# Shaping a minibinder against an Actinomycetota solute-binding protein

The target was a solute-binding protein family 3/N-terminal domain-containing protein from Actinomycetota, and the sequence used may represent a single domain.

Target sequence: MNKSSFRRAFYIIICSISLYSCASFPVDSEGTLDRARGDELVVGISENKPWTQTSGTGRYSGIEVDLIEGFADTIDADVQWLHAPESVLAEKIKNGQLDLMIGGLSSSSPWSSHMALSRPYHQFDGEEKVMGVRLGENDLMMALERYLAHEFGEIR

Starting minibinder, 86 residues: MSKKEIIKKFVKEIVKLFKEYEGKIDEKGIKEFRNKAKELLREYMLKNGYVSEEQIEHILNMLQYFLRKKSKFVNPKNLEVFFEKL

In silico complex, binder last:
Amino acid sequence: MNKSSFRRAFYIIICSISLYSCASFPVDSEGTLDRARGDELVVGISENKPWTQTSGTGRYSGIEVDLIEGFADTIDADVQWLHAPESVLAEKIKNGQLDLMIGGLSSSSPWSSHMALSRPYHQFDGEEKVMGVRLGENDLMMALERYLAHEFGEIR
Amino acid sequence: MSKKEIIKKFVKEIVKLFKEYEGKIDEKGIKEFRNKAKELLREYMLKNGYVSEEQIEHILNMLQYFLRKKSKFVNPKNLEVFFEKL
Repeated sequence: MNKSSFRRAFYIIICSISLYSCASFPVDSEGTLDRARGDELVVGISENKPWTQTSGTGRYSGIEVDLIEGFADTIDADVQWLHAPESVLAEKIKNGQLDLMIGGLSSSSPWSSHMALSRPYHQFDGEEKVMGVRLGENDLMMALERYLAHEFGEIR
Repeated sequence: MSKKEIIKKFVKEIVKLFKEYEGKIDEKGIKEFRNKAKELLREYMLKNGYVSEEQIEHILNMLQYFLRKKSKFVNPKNLEVFFEKL
């Protein structure tokens, strides 16, 4: 290989590496649904019966656990649970460590600056129940809301 | 009768209904389940002011979902807590 050919091959390699590196910098937060599809959906869960039950033997349970597992099935995703107190989960979802957060969250929850709150999937006696989605994950939010409305009907 | 006693009686009947319709999740089974569950809701919850007619359809959608998914949530303790918080 002469020096001229080596320099051209070297520049092609560097450009290829830079292209891959540049692609790794654009974090498409709108891509969480596509990332989770066929892979993992990371869900924070806090104890709040009857919406979520994290105590006891075996798997987590409750109304919202059933809904999240049903939603995950529609996108062929495995649910990876992270159990913590609600305030800890709120910080984790704000920092991008969770895709979703559940725990019988109220529409009046103090976490609207930490996450996007879904439309209510349940309303009774003035209390609205919502789920939390990482900010900027509009496709994930819309897919979740479509699933909830399909299964439970729209709240009026 | 106290609210707790009313809810316990309702939950006892609704659990029996879930057992009756276990695995009967075709269109006919779901329709029959909803109709019977609606009667129980009206008898125990609407008549005693714990729900409105508007809320009955939402509750039926939730109960139907539990039946279709064979939800582990369906047991006396969980349902009593759920209806106490309505």

The site combined a largely hydrophobic surface, formed by target Pro50, Ile63, Leu67, Tyr147 and Phe152, with His122 on a strand and the acidic helix residues Asp66 and Glu151. The binder met it with helix 3, helix 4 and the loop between them.

All structures and binding outcomes here were predicted, not measured. Each mutant was made from the best design so far and compared with it.

## 1. p.Leu46Lys

The p.Leu46Lys mutant was classified as affinity-neutral in the prediction. Leu46, on binder helix 2, had no lasting contact with the target. The lysine version could not be placed reliably, leaving no structural account of the added charge, and the starting design was kept.

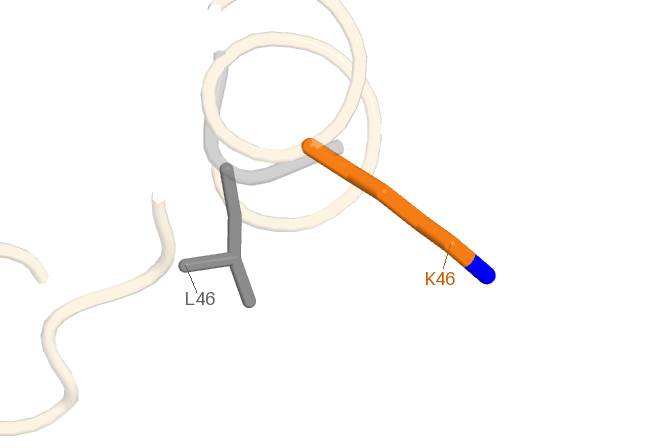
The p.Leu46Lys mutant laid onto the earlier pose, with the old side chain gray and the new one orange; target residues, blue in close-ups, are too distant to appear. In every panel, a dashed line is a polar contact in that particular model; a bond that most other predictions lack is treated as absent in the text.

## 2. p.Phe82Ile

Predicted affinity for p.Phe82Ile declined from the starting design. Phe82, on binder helix 4, had rested against target Pro50 and Ile63. Isoleucine is also hydrophobic, but it is shorter and may not reach as far as the ring did. The mutant's pose was too uncertain to confirm this.

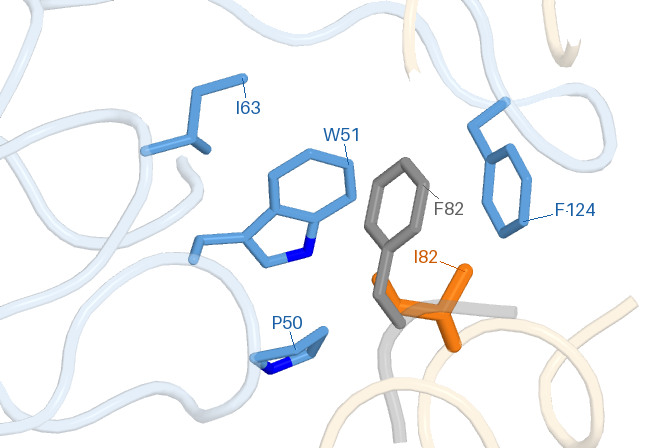
The p.Phe82Ile substitution beside target Pro50, Trp51, Ile63 and Phe124.

## 3. p.Phe66Tyr

When p.Phe66Tyr was applied, modelled binding went down. Phe66, on binder helix 3, had packed against target Ile63. A hydroxyl could be costly to bury next to that aliphatic side chain, although no dependable pose emerged to test the idea. Phenylalanine stayed.

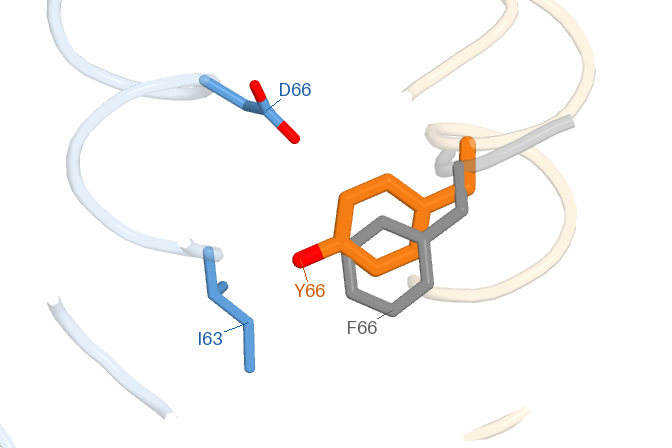
The p.Phe66Tyr substitution with target Ile63 and Asp66.

## 4. p.Ile59Thr

The binder with p.Ile59Thr was predicted to be comparable to the starting design. Ile59, on binder helix 3, had no persistent target contact at this stage, which may explain why a smaller, more polar residue mattered little. The mutant's placement was uncertain, and it was not carried forward.

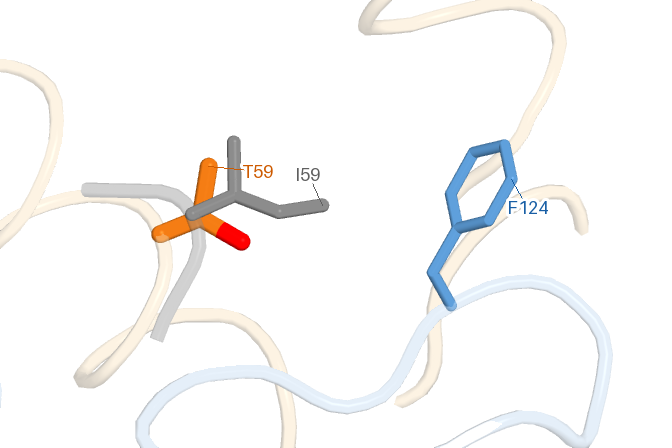
The p.Ile59Thr substitution near target Phe124.

## 5. p.His58Tyr

The prediction classed p.His58Tyr as affinity-reducing. His58, on binder helix 3, had hydrogen-bonded to target His122 and packed against target His122, Phe152 and Ile155. Tyrosine is larger and holds its polar group farther out, so it may have fitted this spot poorly, but its position remained unresolved. Histidine was retained.

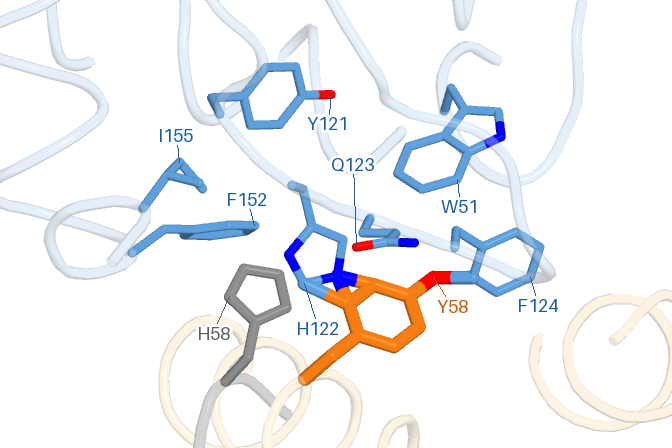
The p.His58Tyr substitution among target residues including His122, Gln123, Phe152 and Ile155.

## 6. p.Lys69Arg

Computed affinity for p.Lys69Arg showed a large improvement over the starting design. Lys69, on binder helix 3, had only grazed target Tyr147, whereas arginine formed a salt bridge with target Asp73. Elsewhere, binder Ile59 gained packing against target Phe124, and binder Tyr65 against target Tyr147.

Since the charge was unchanged, the benefit probably came from geometry: arginine reaches slightly farther, and its flat guanidinium group pairs well with a carboxylate. This mutant became the best design so far.

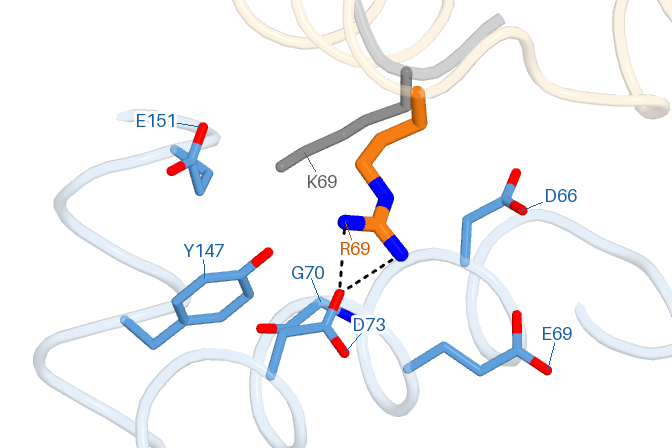
The p.Lys69Arg substitution with target Asp66, Glu69, Gly70, Asp73, Tyr147 and Glu151.

## 7. p.Glu54Asp

With p.Glu54Asp applied, predicted binding fell. Neither acid held a target contact from this position on binder helix 3. Nevertheless, binder Gln55 and Ile59 came away from target Phe124 and binder His58 from target Ile155, while binder Lys85 gained packing on target Phe124. Aspartate favors helices less than glutamate does, so an indirect disturbance of helix 3 is plausible. Glutamate stayed.

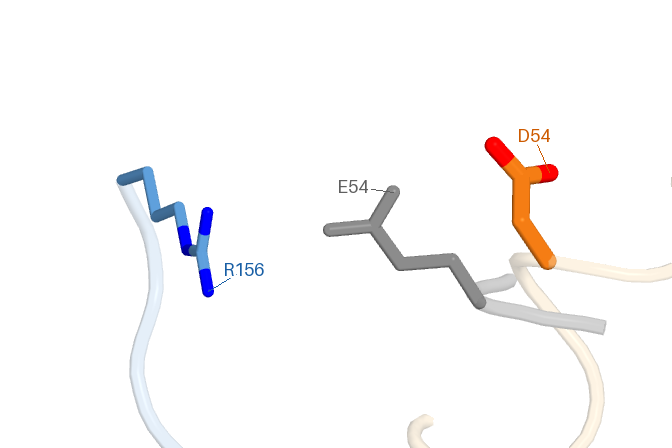
The p.Glu54Asp substitution near target Arg156.

## 8. p.Phe82Tyr

The binder with p.Phe82Tyr was predicted to be far stronger than the best design so far. In that design, Phe82 on binder helix 4 lay against target Ile63 and His122. Tyrosine kept the Ile63 contact, packed against target Phe124 and hydrogen-bonded to target His122.

Binder Lys85 also gained contact with target Phe124 as binder Gln55 lost it, and binder His58 gave up hydrogen bonds to target His122 and the Phe152 backbone. Keeping the ring while adding a hydroxyl with a partner apparently outweighed those losses. Tyr82 was carried forward alongside Arg69.

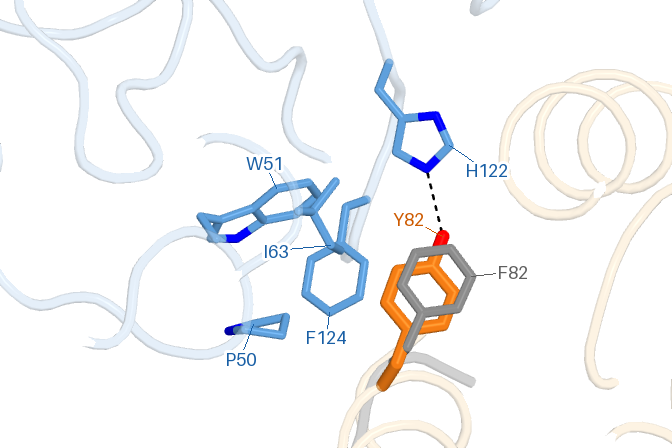
The p.Phe82Tyr substitution with target Pro50, Trp51, Ile63, His122 and Phe124.

## 9. p.Tyr65Asn

The p.Tyr65Asn mutant was computed to be strongly affinity-reducing. Tyr65, on binder helix 3, had packed against target Asp66, Leu67, Tyr147, Glu151 and Phe152, with hydrogen bonds to target Tyr147 and the Asp66 backbone. Asparagine merely brushed target Leu67 and Glu151, and was presumably too small to fill the space.

Binder Met62 also lost target His122, and binder Arg68 lost its salt bridge to target Glu151. New packing of binder Arg69 against target Gly70 evidently did not compensate, and tyrosine stayed.

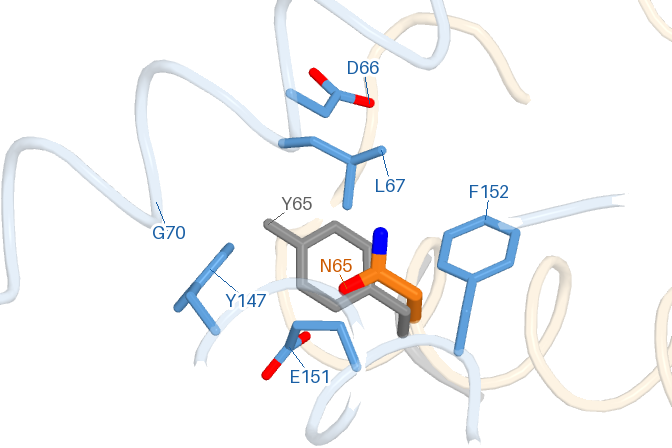
The p.Tyr65Asn substitution with target Asp66, Leu67, Gly70, Tyr147, Glu151 and Phe152.

## 10. p.Tyr65Arg

Predicted affinity for p.Tyr65Arg declined steeply from the best design so far. Target Asp66 and Glu151 offered possible charge partners, but no trustworthy arrangement of the complex was found. A flexible, charged chain was probably a poor replacement for a ring seated against target Leu67 and Phe152. The mutant was dropped.

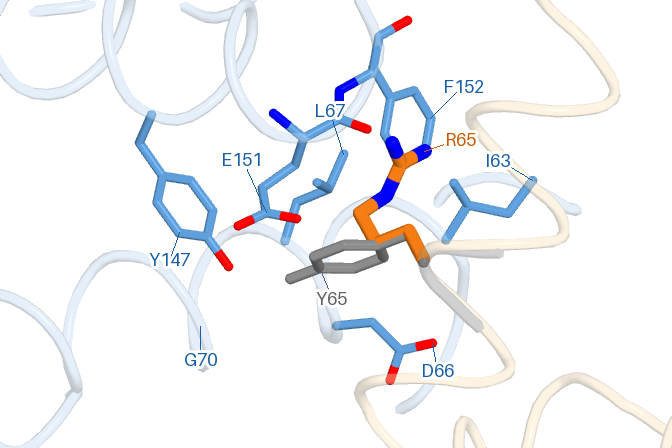
The p.Tyr65Arg mutant laid onto the earlier pose, with target residues including Asp66, Leu67, Tyr147, Glu151 and Phe152.

## 11. p.Ser71Ala

Applying p.Ser71Ala lowered modelled binding. Ser71, in the binder loop after helix 3, had hydrogen-bonded to target Asp66, and alanine could only rest against it. Binder Tyr65 also lost its packing on that aspartate. Although binder Lys72 gained a salt bridge to target Glu69 and binder Val81 met target Pro50, the hydroxyl seems to have been worth more. Serine was kept.

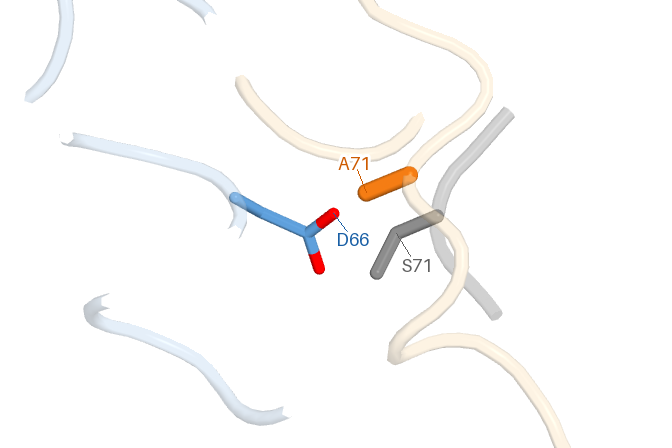
The p.Ser71Ala substitution beside target Asp66.

## 12. p.Asn61Tyr

The binder with p.Asn61Tyr was predicted to be weaker than the best design so far. Asn61, on binder helix 3, had packed against target Phe152 and hydrogen-bonded to its backbone. Tyrosine touched target Phe152 and Gly153 but lacked that bond, suggesting that a well-placed amide mattered more here than extra surface. Asparagine remained.

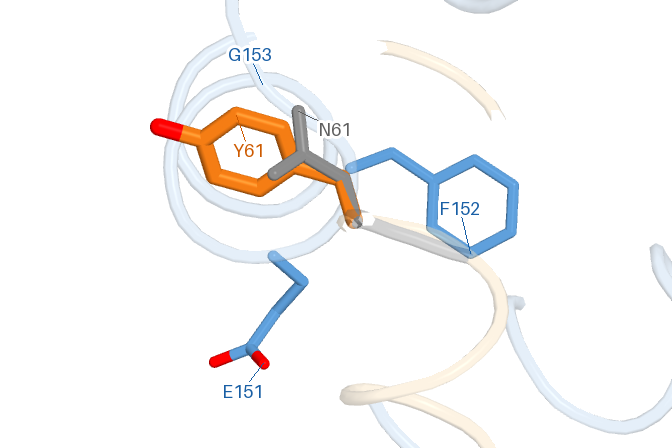
The p.Asn61Tyr substitution with target Glu151, Phe152 and Gly153.

## 13. p.Leu46Lys

Now made in the binder carrying Arg69 and Tyr82, p.Leu46Lys was classified as affinity-enhancing in the prediction. Neither residue at this helix 2 position engaged the target consistently. The gains lay elsewhere: binder Gln55 hydrogen-bonded to the backbone of target Gln123, binder Met62 packed against target Ile63, and binder Val81 against target Lys49.

The contacts did not reveal how lysine caused this. The same substitution had been neutral in the starting design, so its effect appears to depend on the rest of the binder. This mutant became the best design so far.

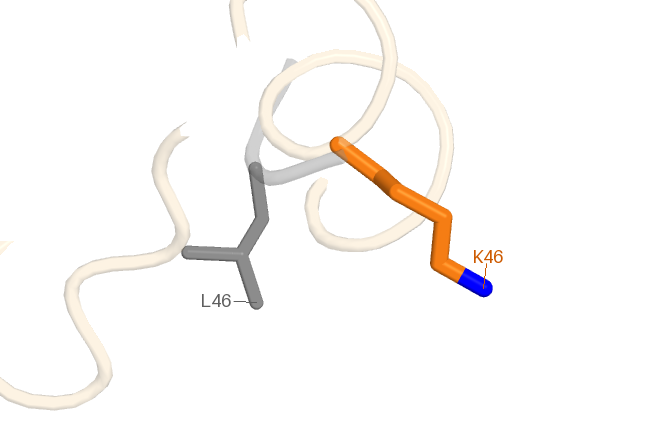
The p.Leu46Lys substitution with the old binder laid onto the new pose and no target residue near enough to draw.

## 14. p.Ser71Pro

Computed affinity for p.Ser71Pro fell below that of the best design so far. The binder loop lost its hydrogen bond to target Asp66, proline made no stable contact in return, and binder Phe73 came off target Pro50. As with alanine, the missing hydroxyl was a likely cause, perhaps compounded by proline's restricted backbone. Serine again stayed.

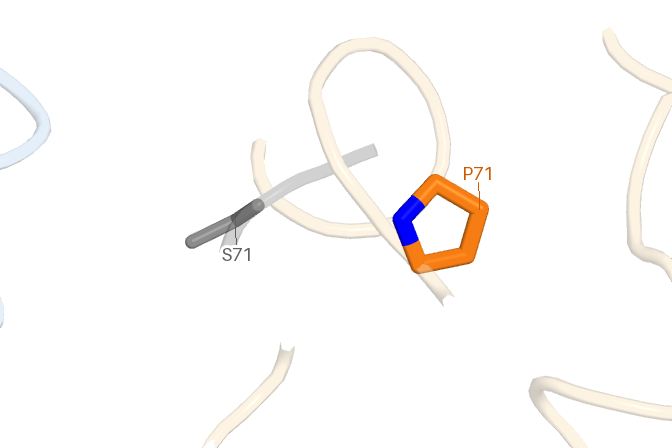
The p.Ser71Pro substitution with the old binder laid onto the new pose and no target residue within drawing range.

## 15. p.Phe73Thr

When p.Phe73Thr was introduced, predicted binding went down. Phe73, in the same binder loop, had covered target Pro50, Gly62 and Ile63, while threonine only skimmed target Asp66. Binder Tyr82 picked up target Trp51, but that apparently could not replace a broad ring lying across a nonpolar patch. The substitution was not kept.

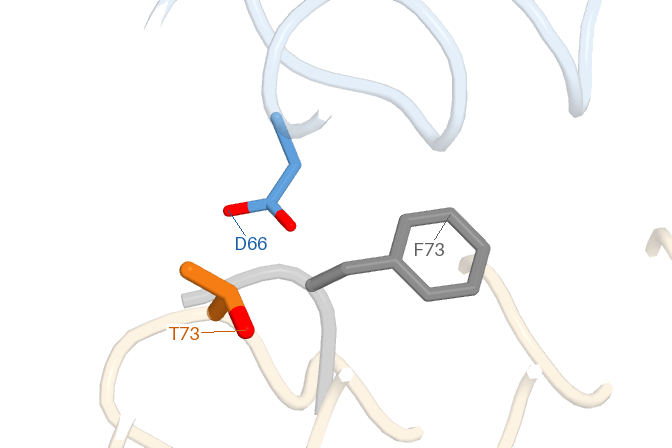
The p.Phe73Thr substitution near target Asp66, with the old binder laid onto the new pose.

## 16. p.Lys85Tyr

The binder with p.Lys85Tyr was modelled as far weaker than the best design so far. Lys85, on binder helix 4, had packed against target Phe124 and hydrogen-bonded to the backbone of target Lys49. Tyrosine preserved only the packing, and binder Met62 lost target Ile63. Lysine, which was retained, probably suited the position because its flexible chain could lie against a ring while its amine reached a backbone carbonyl.

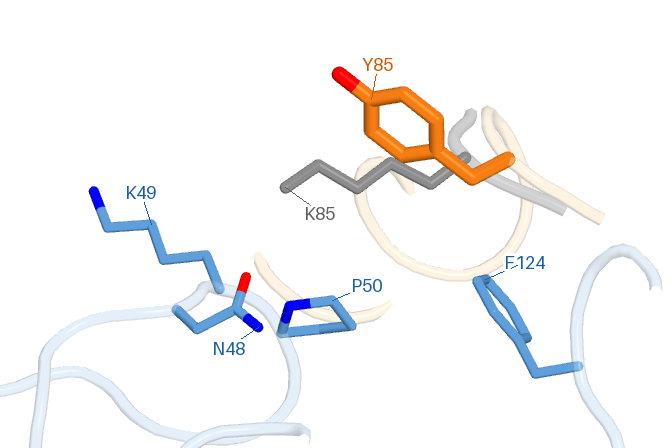
The p.Lys85Tyr substitution with target Asn48, Lys49, Pro50 and Phe124.

## 17. p.Tyr65Leu

The prediction classed p.Tyr65Leu as strongly affinity-reducing. Leucine still packed against target Asp66 and Leu67, but lost tyrosine's hydrogen bonds and its reach to target Tyr147, Glu151 and Phe152.

Along helix 3, binder Glu54 gained a hydrogen bond to the target backbone at Arg156, and binder His58 did so at Phe152 and Glu154. Meanwhile, binder Gln55 and His58 lost target Gln123, and binder Met62 lost target His122. Hydrophobicity alone seemed insufficient at this position, and the mutant was discarded.

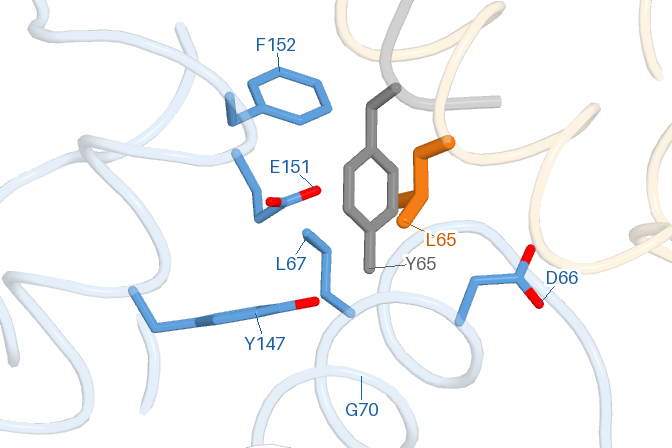
The p.Tyr65Leu substitution with target Asp66, Leu67, Gly70, Tyr147, Glu151 and Phe152.

## The final design and what the target favors

The best design overall was p.Leu46Lys/p.Lys69Arg/p.Phe82Tyr. It was predicted to bind far better than the starting design, with a confidently modelled interface.

Final sequence: MSKKEIIKKFVKEIVKLFKEYEGKIDEKGIKEFRNKAKELLREYMKKNGYVSEEQIEHILNMLQYFLRRKSKFVNPKNLEVYFEKL

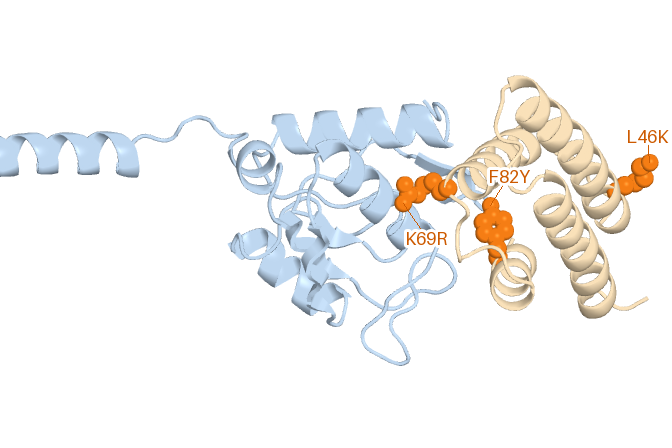
The whole final complex, with the target pale blue, the binder pale orange and the side chains of p.Leu46Lys/p.Lys69Arg/p.Phe82Tyr as orange spheres.

The predictions favor aromatic packing combined with well-placed polar groups. On binder helix 3, that means Tyr65 spanning the target helices bearing Leu67 and Tyr147, and Arg69 reaching target Asp73. Binder Met62 and Phe66 cover target Ile63, binder Asn61 bonds to the backbone of target Phe152, and binder His58 rests against target Gln123 and Ile155.

In the binder loop, they favor the Ser71 hydroxyl for target Asp66 and the Phe73 ring for the patch around target Pro50. On binder helix 4, they favor Tyr82, which bonds to target His122, and Lys85, which links target Phe124 and the Lys49 backbone. Binder Glu54 and Lys46 were preferred without steady contacts of their own, the latter only in the improved background.

Above all, the predictions argue against replacing binder Tyr65, where small polar, charged and aliphatic residues all fared badly. They also disfavor removing the rings at binder positions 73 and 82 or the hydroxyl at 71. Nor was tyrosine a general remedy: it lowered predicted binding at binder positions 58, 61, 66 and 85, and helped at 82, where it kept an existing ring and its hydroxyl found a partner.